The target, a bacterial HEPN domain-containing protein: MATTGGRAPLDEEEFRRWRSEADRALASAEREAAAGAHNWACFLAEQAAQLGLKGLLHGLGLGPWGHDLPRLGARAAEAGIEVPTGIREVLARLGRHYIPPRYPDAHPSGPPGEHYTEADSRQAAEDARAVLAFVDGAWEVLRG

The starting design, a 64-residue minibinder: DEDEDEDEDEADYDALEADVLFLVALDSLAESGGLPDPEEYRRLKAEARARQDRIMARLARRRR

Structure prediction before any mutation:
């Protein structure tokens, strides 16, 4: 269905493509957590949420620019998607796992393994699931 | 100057995403029984993680 002067047509194929990658990334995060690699689990959970939000923006035909969760959430809000305060808080919390500085004297790369716990990876997975549920709900509203 | 730094950052962000998608694909292949050697799976994951660490360190230095 072509646009008639309103919102551009949704690209469901593109949304499904990115959203499917988000599911796979979350599964990888849970595999890492089960293996005790909690730093990588948190990183992959953050990336799963990014993939979900990028899928939403791509489904709208928008370029998803910004490389952190708060920025991607802001882009969704600019597109007219209601982003609840609770989801904004989750995006900030989960987003800290992407390129975090962990030591005052160093420029850390990725989360160090000895600083992450099972509780951290559990929270990150819960946060990622909350973001993906938000993404799914937003897509359903867009579809009408 | 600033445009060059932005181009390098974008390449690094693209590489991080590609490595994530590679790791995710590797896990999917392992779950389907498509990887014959558990040592090769562990080695490939370790190499991808090392690449991601280097890229993230580079990005962190630029974001200061």
């Amino acid at each position: 269905m072509a646009t008639t002067g309103g919102r551009a047509p949704l690209d469901e194929e593109e949304f499904r493509r990115w959203r499917s990658e988000a599911d796979r990334a979350l599964a990888s995060a849970e595999r890492e957590a089960a293996a005790g690699a909690h730093n990588w689990a948190c990183f992959l959970a953050e990336q799963a949420a990014q993939l979900g939000l990028k899928g939403l923006l791509h489904g709208l035909g928008l370029g998803p620019w910004g490389h952190d969760l708060p920025r991607l959430g802001a882009r969704a809000a600019e597109a007219g998607i209601e982003v609840p305060t609770g989801i904004r808080e989750v995006l900030a919390r989960l987003g800290r796992h992407y390129i975090p500085p962990r030591y005052p004297d160093a420029h850390p790369s990725g989360p160090p393994g000895e600083h992450y716990t099972e509780a951290d990876s559990r929270q990150a997975a819960e946060d990622a699931r909350a973001v993906l549920a938000f993404v799914d709900g937003a897509w359903e509203v867009l579809r009408g | 100057d600033e445009d060059e730094d932005e181009d390098e950052d974008e390449a690094d962000y693209d590489a991080l995403e590609a490595d994530v998608l590679f790791l995710v694909a590797l896990d999917s292949l392992a779950e389907s029984g498509g990887l014959p050697d558990p040592e090769e799976y562990r080695r490939l994951k370790a190499e991808a993680r090392a690449r991601q660490d280097r890229i993230m360190a580079r990005l962190a230095r630029r974001r200061r």

The site on the target was mostly helical. It combined hydrophobic side chains (Trp40, Phe43, Leu51) with polar and charged ones (Ser28, Arg31, Glu32, Gln47, Lys54), while loops contributed His67, Tyr98, Ile99 and Pro100. The binder met it with two helices, the first making contacts from Glu10 to Glu31 and the second from Lys45 to Leu59.

Every structure here was predicted and every binding outcome inferred from those predictions; nothing was measured. Each trial was made on, and compared with, the best design so far, called the template.

## Trial 1: A60L

Binder Ala60, near the end of the second helix, only grazed target Ile99. With leucine there, the design was about as likely to bind, by the model, and the template stayed. Leu60 reached target Pro100, but binder Asp53 and Met56 came away from target Trp40, so gain and loss may have cancelled.

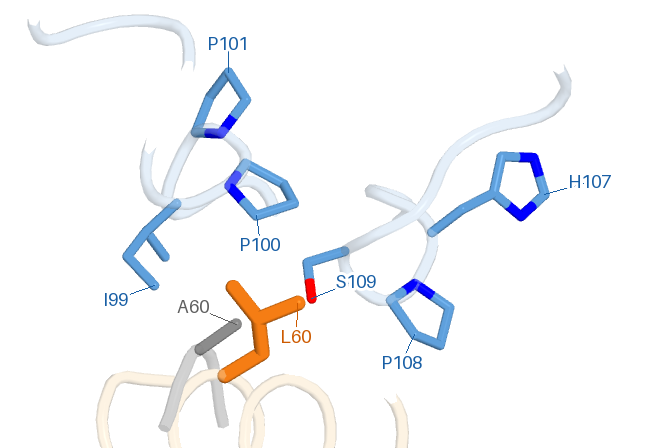
A60L, with the old side chain in gray, the new one in orange and target residues, including Ile99 and Pro100, in blue. The close-ups each come from a single predicted structure, whose polar contacts are dashed; the text goes by what most predictions agree on, which may be fewer bonds.

## Trial 2: L59H

Histidine replaced binder Leu59, which rested against target Ile99. This edit was expected to hurt and was dropped. The variant could not be placed reliably, so its contacts were unknown, but a polar ring is plausibly a poorer partner than leucine for an aliphatic side chain.

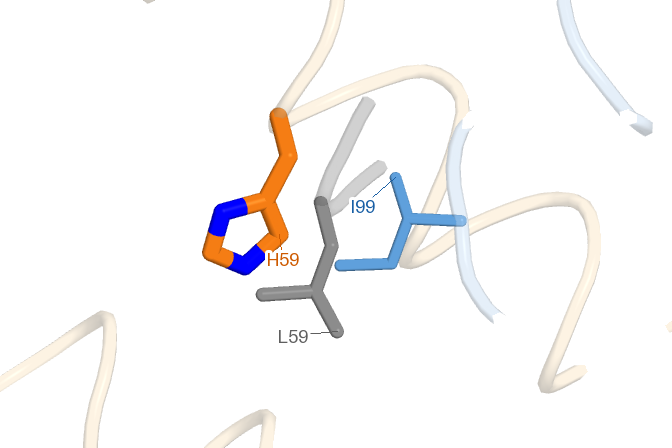
L59H beside target Ile99.

## Trial 3: R61K

Binder Arg61, which had no consistent contact with the target, became lysine. Predicted binding hardly moved, and the edit was not kept. Lys61 found no steady partner either, and preserving a charge outside the interface probably changed little.

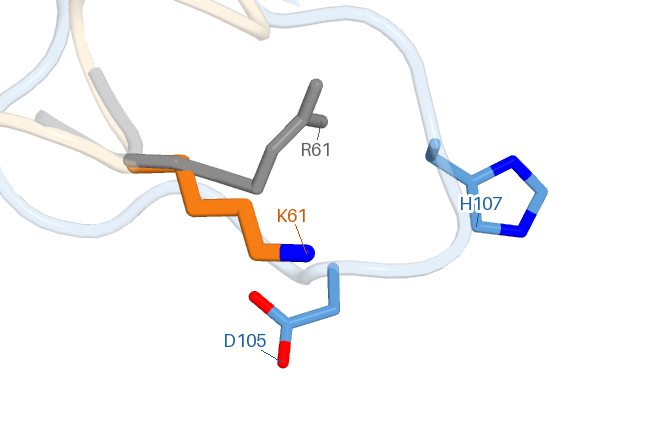
R61K with target Asp105 and His107.

## Trial 4: D27I

In the first helix, binder Asp27 hydrogen-bonded to target Ser28. Changing it to isoleucine made the design far less likely to bind, by the model, and no dependable pose emerged. An isoleucine side chain cannot form that bond, and it probably suited the polar surroundings badly.

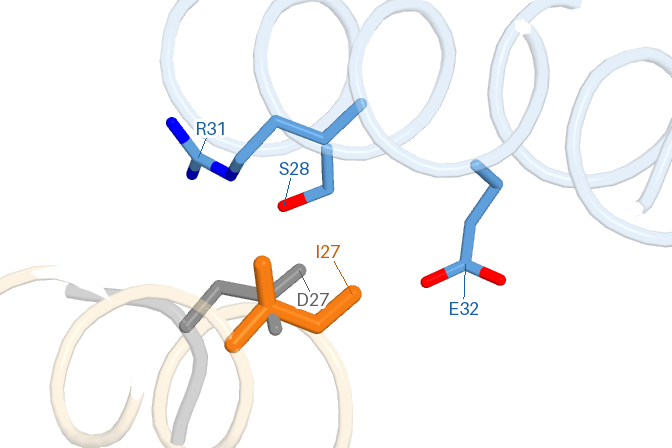
D27I with target Ser28, Arg31 and Glu32.

## Trial 5: L21Y

Tyrosine took the place of binder Leu21, which lay against target Glu21 and Leu51. The swap was expected to hurt badly. The binder's placement became uncertain, and one reasonable reading is that the long, rigid ring did not fit the space leucine had filled.

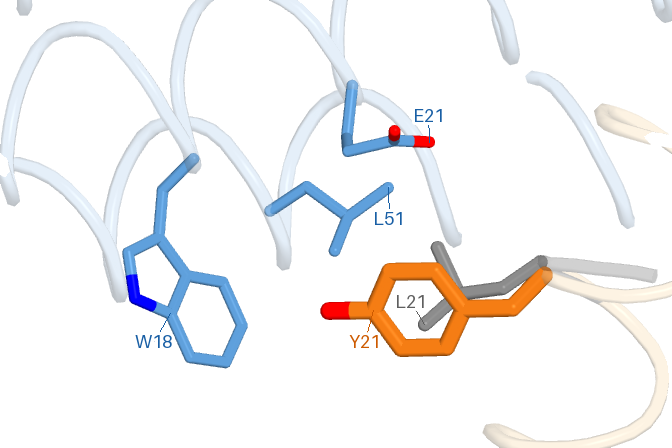
L21Y near target Trp18, Glu21 and Leu51.

## Trial 6: L16P

Binder Leu16, in contact with target Tyr98, was changed to proline. By the model, binding became much less likely, with no trustworthy arrangement of the complex. Proline lacks the backbone NH needed for helical hydrogen bonding, so it may have distorted the first helix as well as removing leucine's packing.

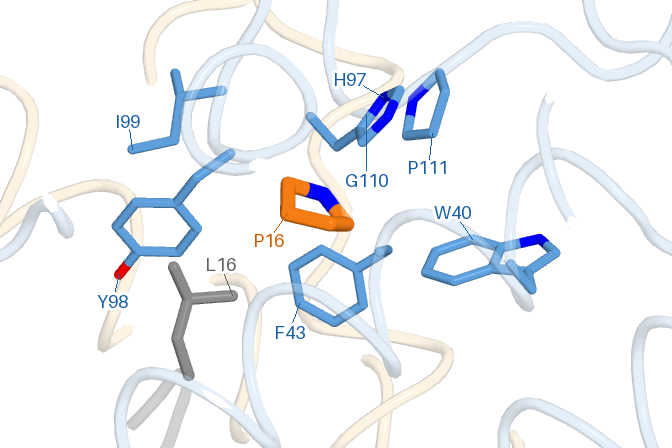
L16P laid onto the earlier design's pose, with target Phe43, Tyr98 and Ile99 among the residues drawn.

## Trial 7: V20H

This edit put histidine at binder Val20, which sat against target Phe43 and Gln47. It was expected to hurt severely, and the prediction did not settle on a convincing pose. Histidine was probably too large or too polar for this spot in the middle of the interface.

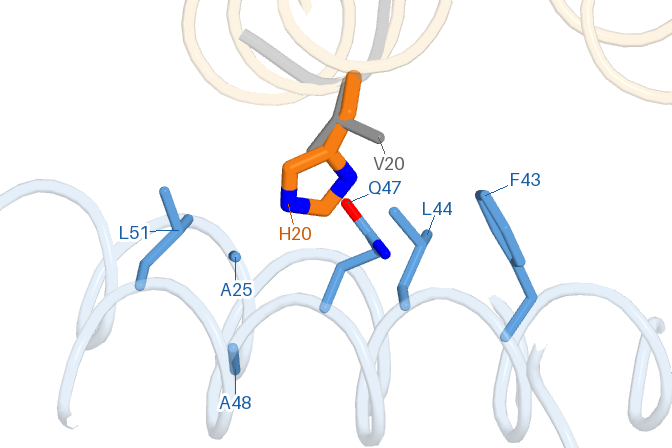
V20H laid onto the earlier design's pose, near target Phe43, Leu44 and Gln47.

## Trial 8: E17D

Binder Glu17 formed a salt bridge with target Lys54. Shortening it to aspartate left the design far less likely to bind, by the model. There was no reliable structure to inspect, but since the charge was unchanged, lost reach toward the lysine or aspartate's lower helix propensity could have been responsible.

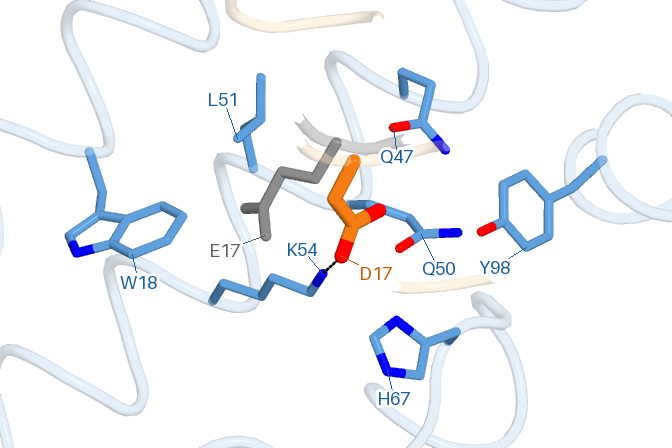
E17D with target Lys54 and His67 among its neighbors.

## Trial 9: Y13K

Binder Tyr13 leaned on the target's loop residues His67, Tyr98 and Ile99. Lysine in its place was expected to help, and this variant became the template. Lys13 still touched target His67 and Tyr98 but not Ile99, and binder Gln52 lost contact with target Phe43. Those losses do not explain the gain. Perhaps a positive charge suited the binder's very acidic N-terminal stretch.

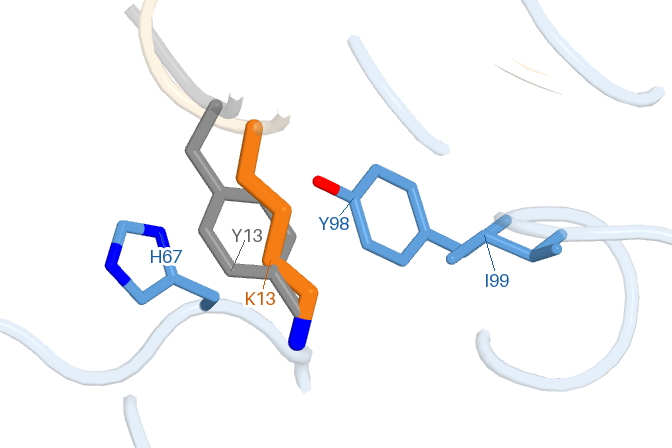
Y13K against target His67, Tyr98 and Ile99.

## Trial 10: D53E/A60V

Binder Asp53, which touched target Trp40, became glutamate, while binder Ala60, without a steady partner in this template, became valine. Together they made binding more likely, by the model, and both were carried forward with Y13K.

Glu53 stayed on target Trp40, Val60 brushed target Ile99 and Pro100, and binder Asp27 lost a salt bridge to target Arg31. Glutamate's better helix propensity or valine's extra nonpolar surface may have contributed, but the trial could not separate them.

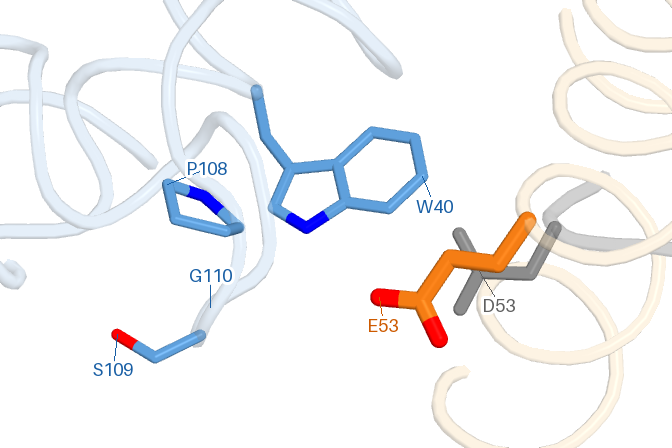
D53E with target Trp40, Pro108, Ser109 and Gly110.

## Trial 11: Q52M

Methionine replaced binder Gln52, another neighbor of target Trp40. The edit was expected to help and joined the template. Met52 had the same partner, so the benefit probably lay in the kind of contact: a flexible, nonpolar thioether suits an indole ring and costs less to desolvate than an amide.

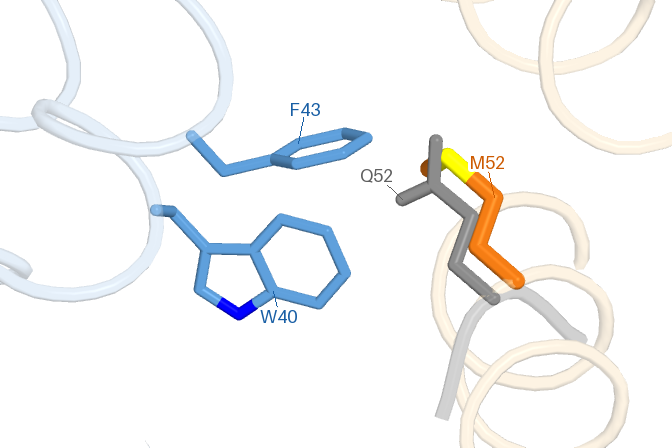
Q52M beside target Trp40 and Phe43.

## Trial 12: V24L

Binder Val24 nestled against target Arg24, Ala25 and Ser28. Enlarging it to leucine made the design less likely to bind, by the model, so valine stayed. Leu24 kept target Arg24 and Ala25 but lost Ser28, and binder Leu21 lifted off target Leu51. The extra bulk may have disturbed the local fit, outweighing the relief of like-charge approaches to target Arg31 and Glu32.

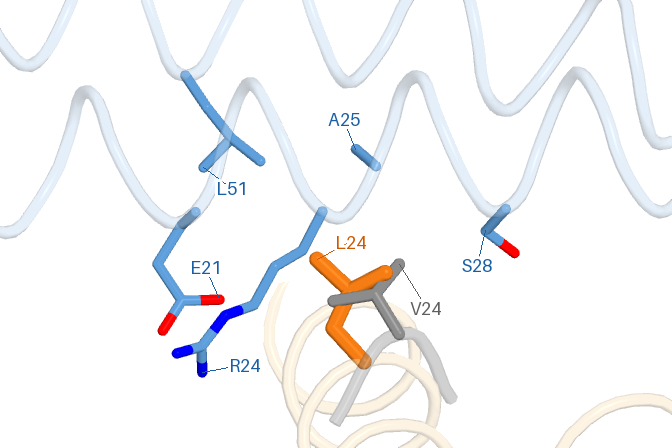
V24L with target Arg24, Ala25, Ser28 and Leu51 nearby.

## Trial 13: F22Y

Binder Phe22 made no lasting contact with the target. Tyrosine was expected neither to help nor to hurt, and it was not adopted. Tyr22 also stayed out of the interface, presumably leaving its added hydroxyl with nothing on the target to engage.

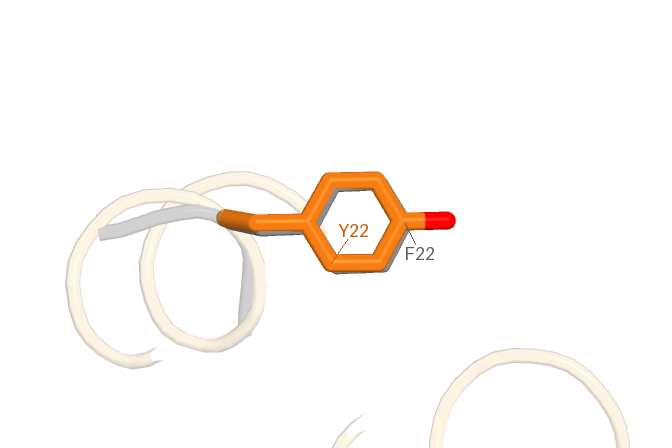
F22Y, with no target residue close enough to be drawn.

## Trial 14: K45D

This edit reversed the charge of binder Lys45, which paired with target Glu32 while lying close to the positive target Arg31. Binding became far less likely, by the model. The binder shifted, with Asp45 now touching target Trp18 and hydrogen-bonding to target His58, and binder Leu16 left target Phe43. Turning attraction to Glu32 into repulsion probably undermined the original pose.

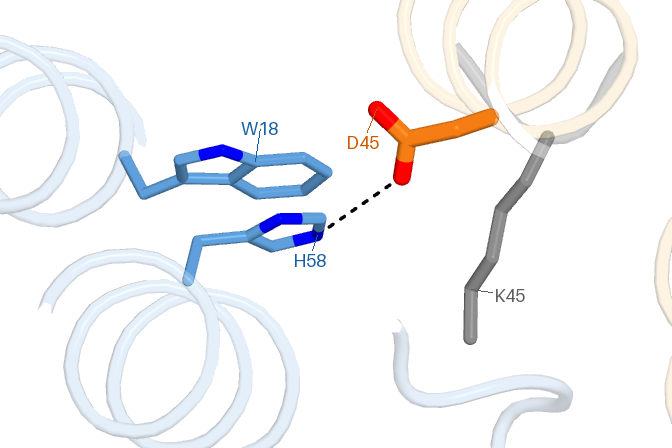
K45D with target Trp18 and His58, the old binder laid onto the new pose.

## Trial 15: L16W/R49I

Tryptophan replaced binder Leu16, which touched target Phe43 and Tyr98, and isoleucine replaced binder Arg49, which formed a salt bridge with target Glu32 and lay against Trp40. The pair was expected to hurt greatly.

Both new residues kept the aromatic partners, but the salt bridge disappeared, the pose moved and binder Met56 picked up target Pro100. The lost charge pair, the bulkier ring or both could have been to blame.

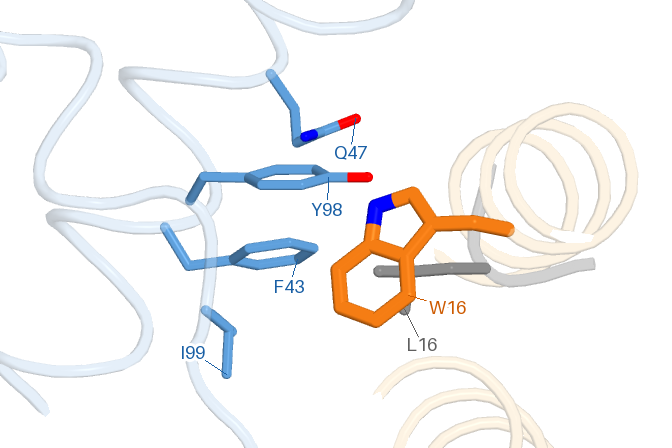
L16W with target Phe43, Gln47, Tyr98 and Ile99.

## Trial 16: E53V

Binder Glu53, resting on target Trp40, became valine. By the model, the chance of binding was about the same, and the template kept glutamate. Val53 also touched Trp40, which suggested that this contact did not depend on a negative charge.

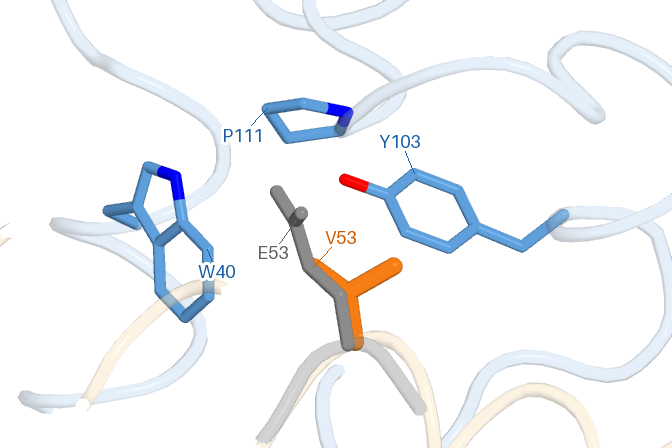
E53V near target Trp40, Tyr103 and Pro111.

## Trial 17: V24L/E31D

Leucine was tried again at binder Val24, the neighbor of target Arg24, Ala25 and Ser28, now with aspartate at binder Glu31, the salt-bridge partner of target Arg31. The combination was expected to make little difference and was not kept.

Asp31 preserved the bridge. As in trial 12, position 24 lost target Ser28 and binder Leu21 lost target Leu51, but this time binder Ser28 reached target Arg24 and binder Val60 reached target Arg102. E31D seemed to offset the cost of V24L, though it was not tested alone.

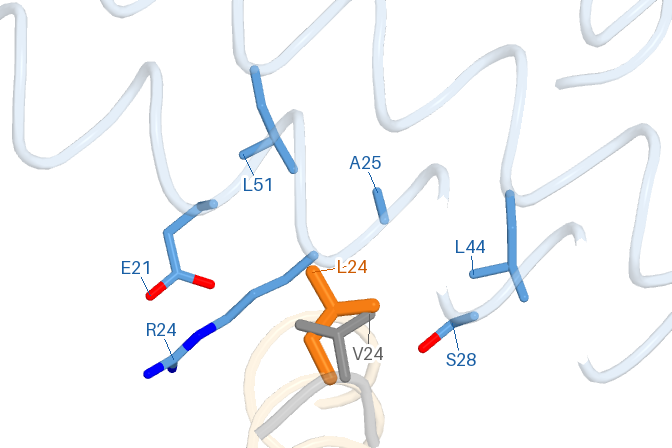
V24L from the paired edit, near target Arg24, Ala25, Ser28 and Leu51.

## Trial 18: V20E

Glutamate was placed at binder Val20, against target Phe43 and Gln47. The design became much less likely to bind, by the model, and could not be positioned with any certainty. Burying a carboxylate beside a phenyl ring is costly. Taken with V20H, this pointed to a preference for a small nonpolar residue, although size and polarity changed together both times.

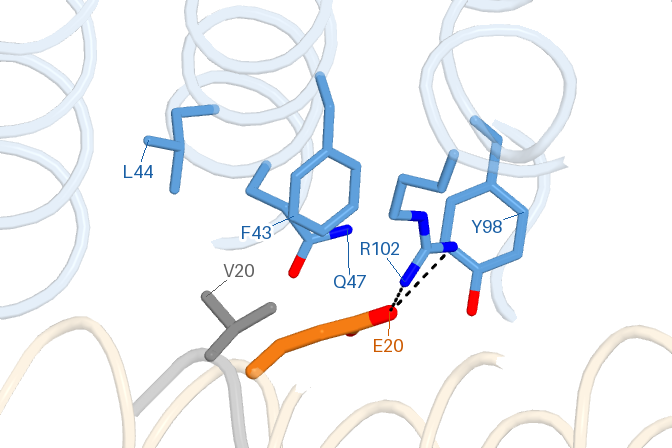
V20E with target Phe43, Leu44, Gln47, Tyr98 and Arg102.

## Trial 19: L21I

Binder Leu21, touching target Glu21 and Leu51, was exchanged for its isomer isoleucine. No real change in binding was expected, and the template stood. Ile21 only skimmed those partners, while binder Ser28 gained contact with target Arg24. The position apparently tolerated a reshaped aliphatic side chain far better than it had tyrosine.

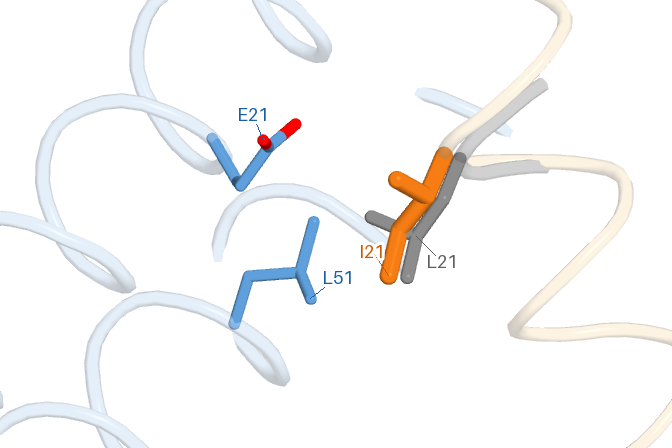
L21I beside target Glu21 and Leu51.

## The resulting design

The best design overall came from trial 11 and carried Y13K/Q52M/D53E/A60V. By the model, it was far more likely to bind than the starting design, and its interface was predicted with confidence.

Its sequence: DEDEDEDEDEADKDALEADVLFLVALDSLAESGGLPDPEEYRRLKAEARARMERIMARLVRRRR

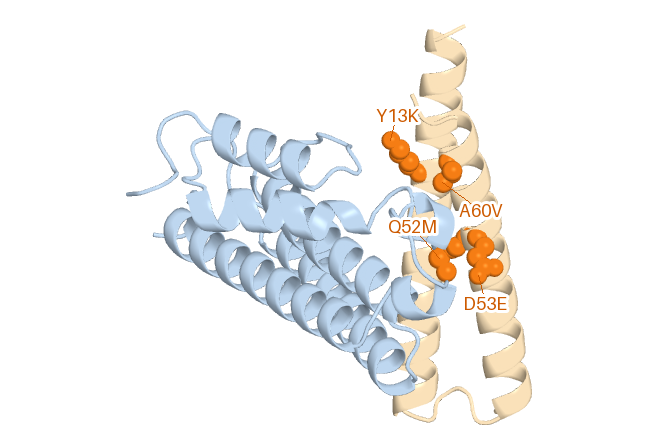
The whole final complex, with the target in pale blue, the binder in pale orange and the side chains that differ from the start as orange spheres.

## What this target wants from a binder

On the binder's first helix, the predictions favored an aliphatic stripe: Leu16 against target Phe43 and Tyr98, a compact Val20 against target Phe43 and Gln47, leucine or isoleucine at 21 near target Leu51, and valine at 24 by target Ala25. Around it they favored matched polar residues, especially a full-length Glu17 for target Lys54 and Asp27 for target Ser28. Either acid at binder position 31 could pair with target Arg31, and lysine was preferred to tyrosine at 13, beside target His67.

On the second helix, they favored positive charge facing target Glu32, from Lys45 and probably Arg49. Binder Met52, Glu53 and Met56 covered target Trp40, with methionine preferred to glutamine at 52 and valine tolerated at 53, while Leu59 gave target Ile99 a nonpolar partner. Conservative edits at binder positions 22 and 61, outside the interface, mattered little.

The changes to avoid, going by the predictions, were proline within the first helix, larger polar residues at 20, tyrosine at 21, a shorter acid at 17, isoleucine at 27, an acid at 45 and histidine at 59.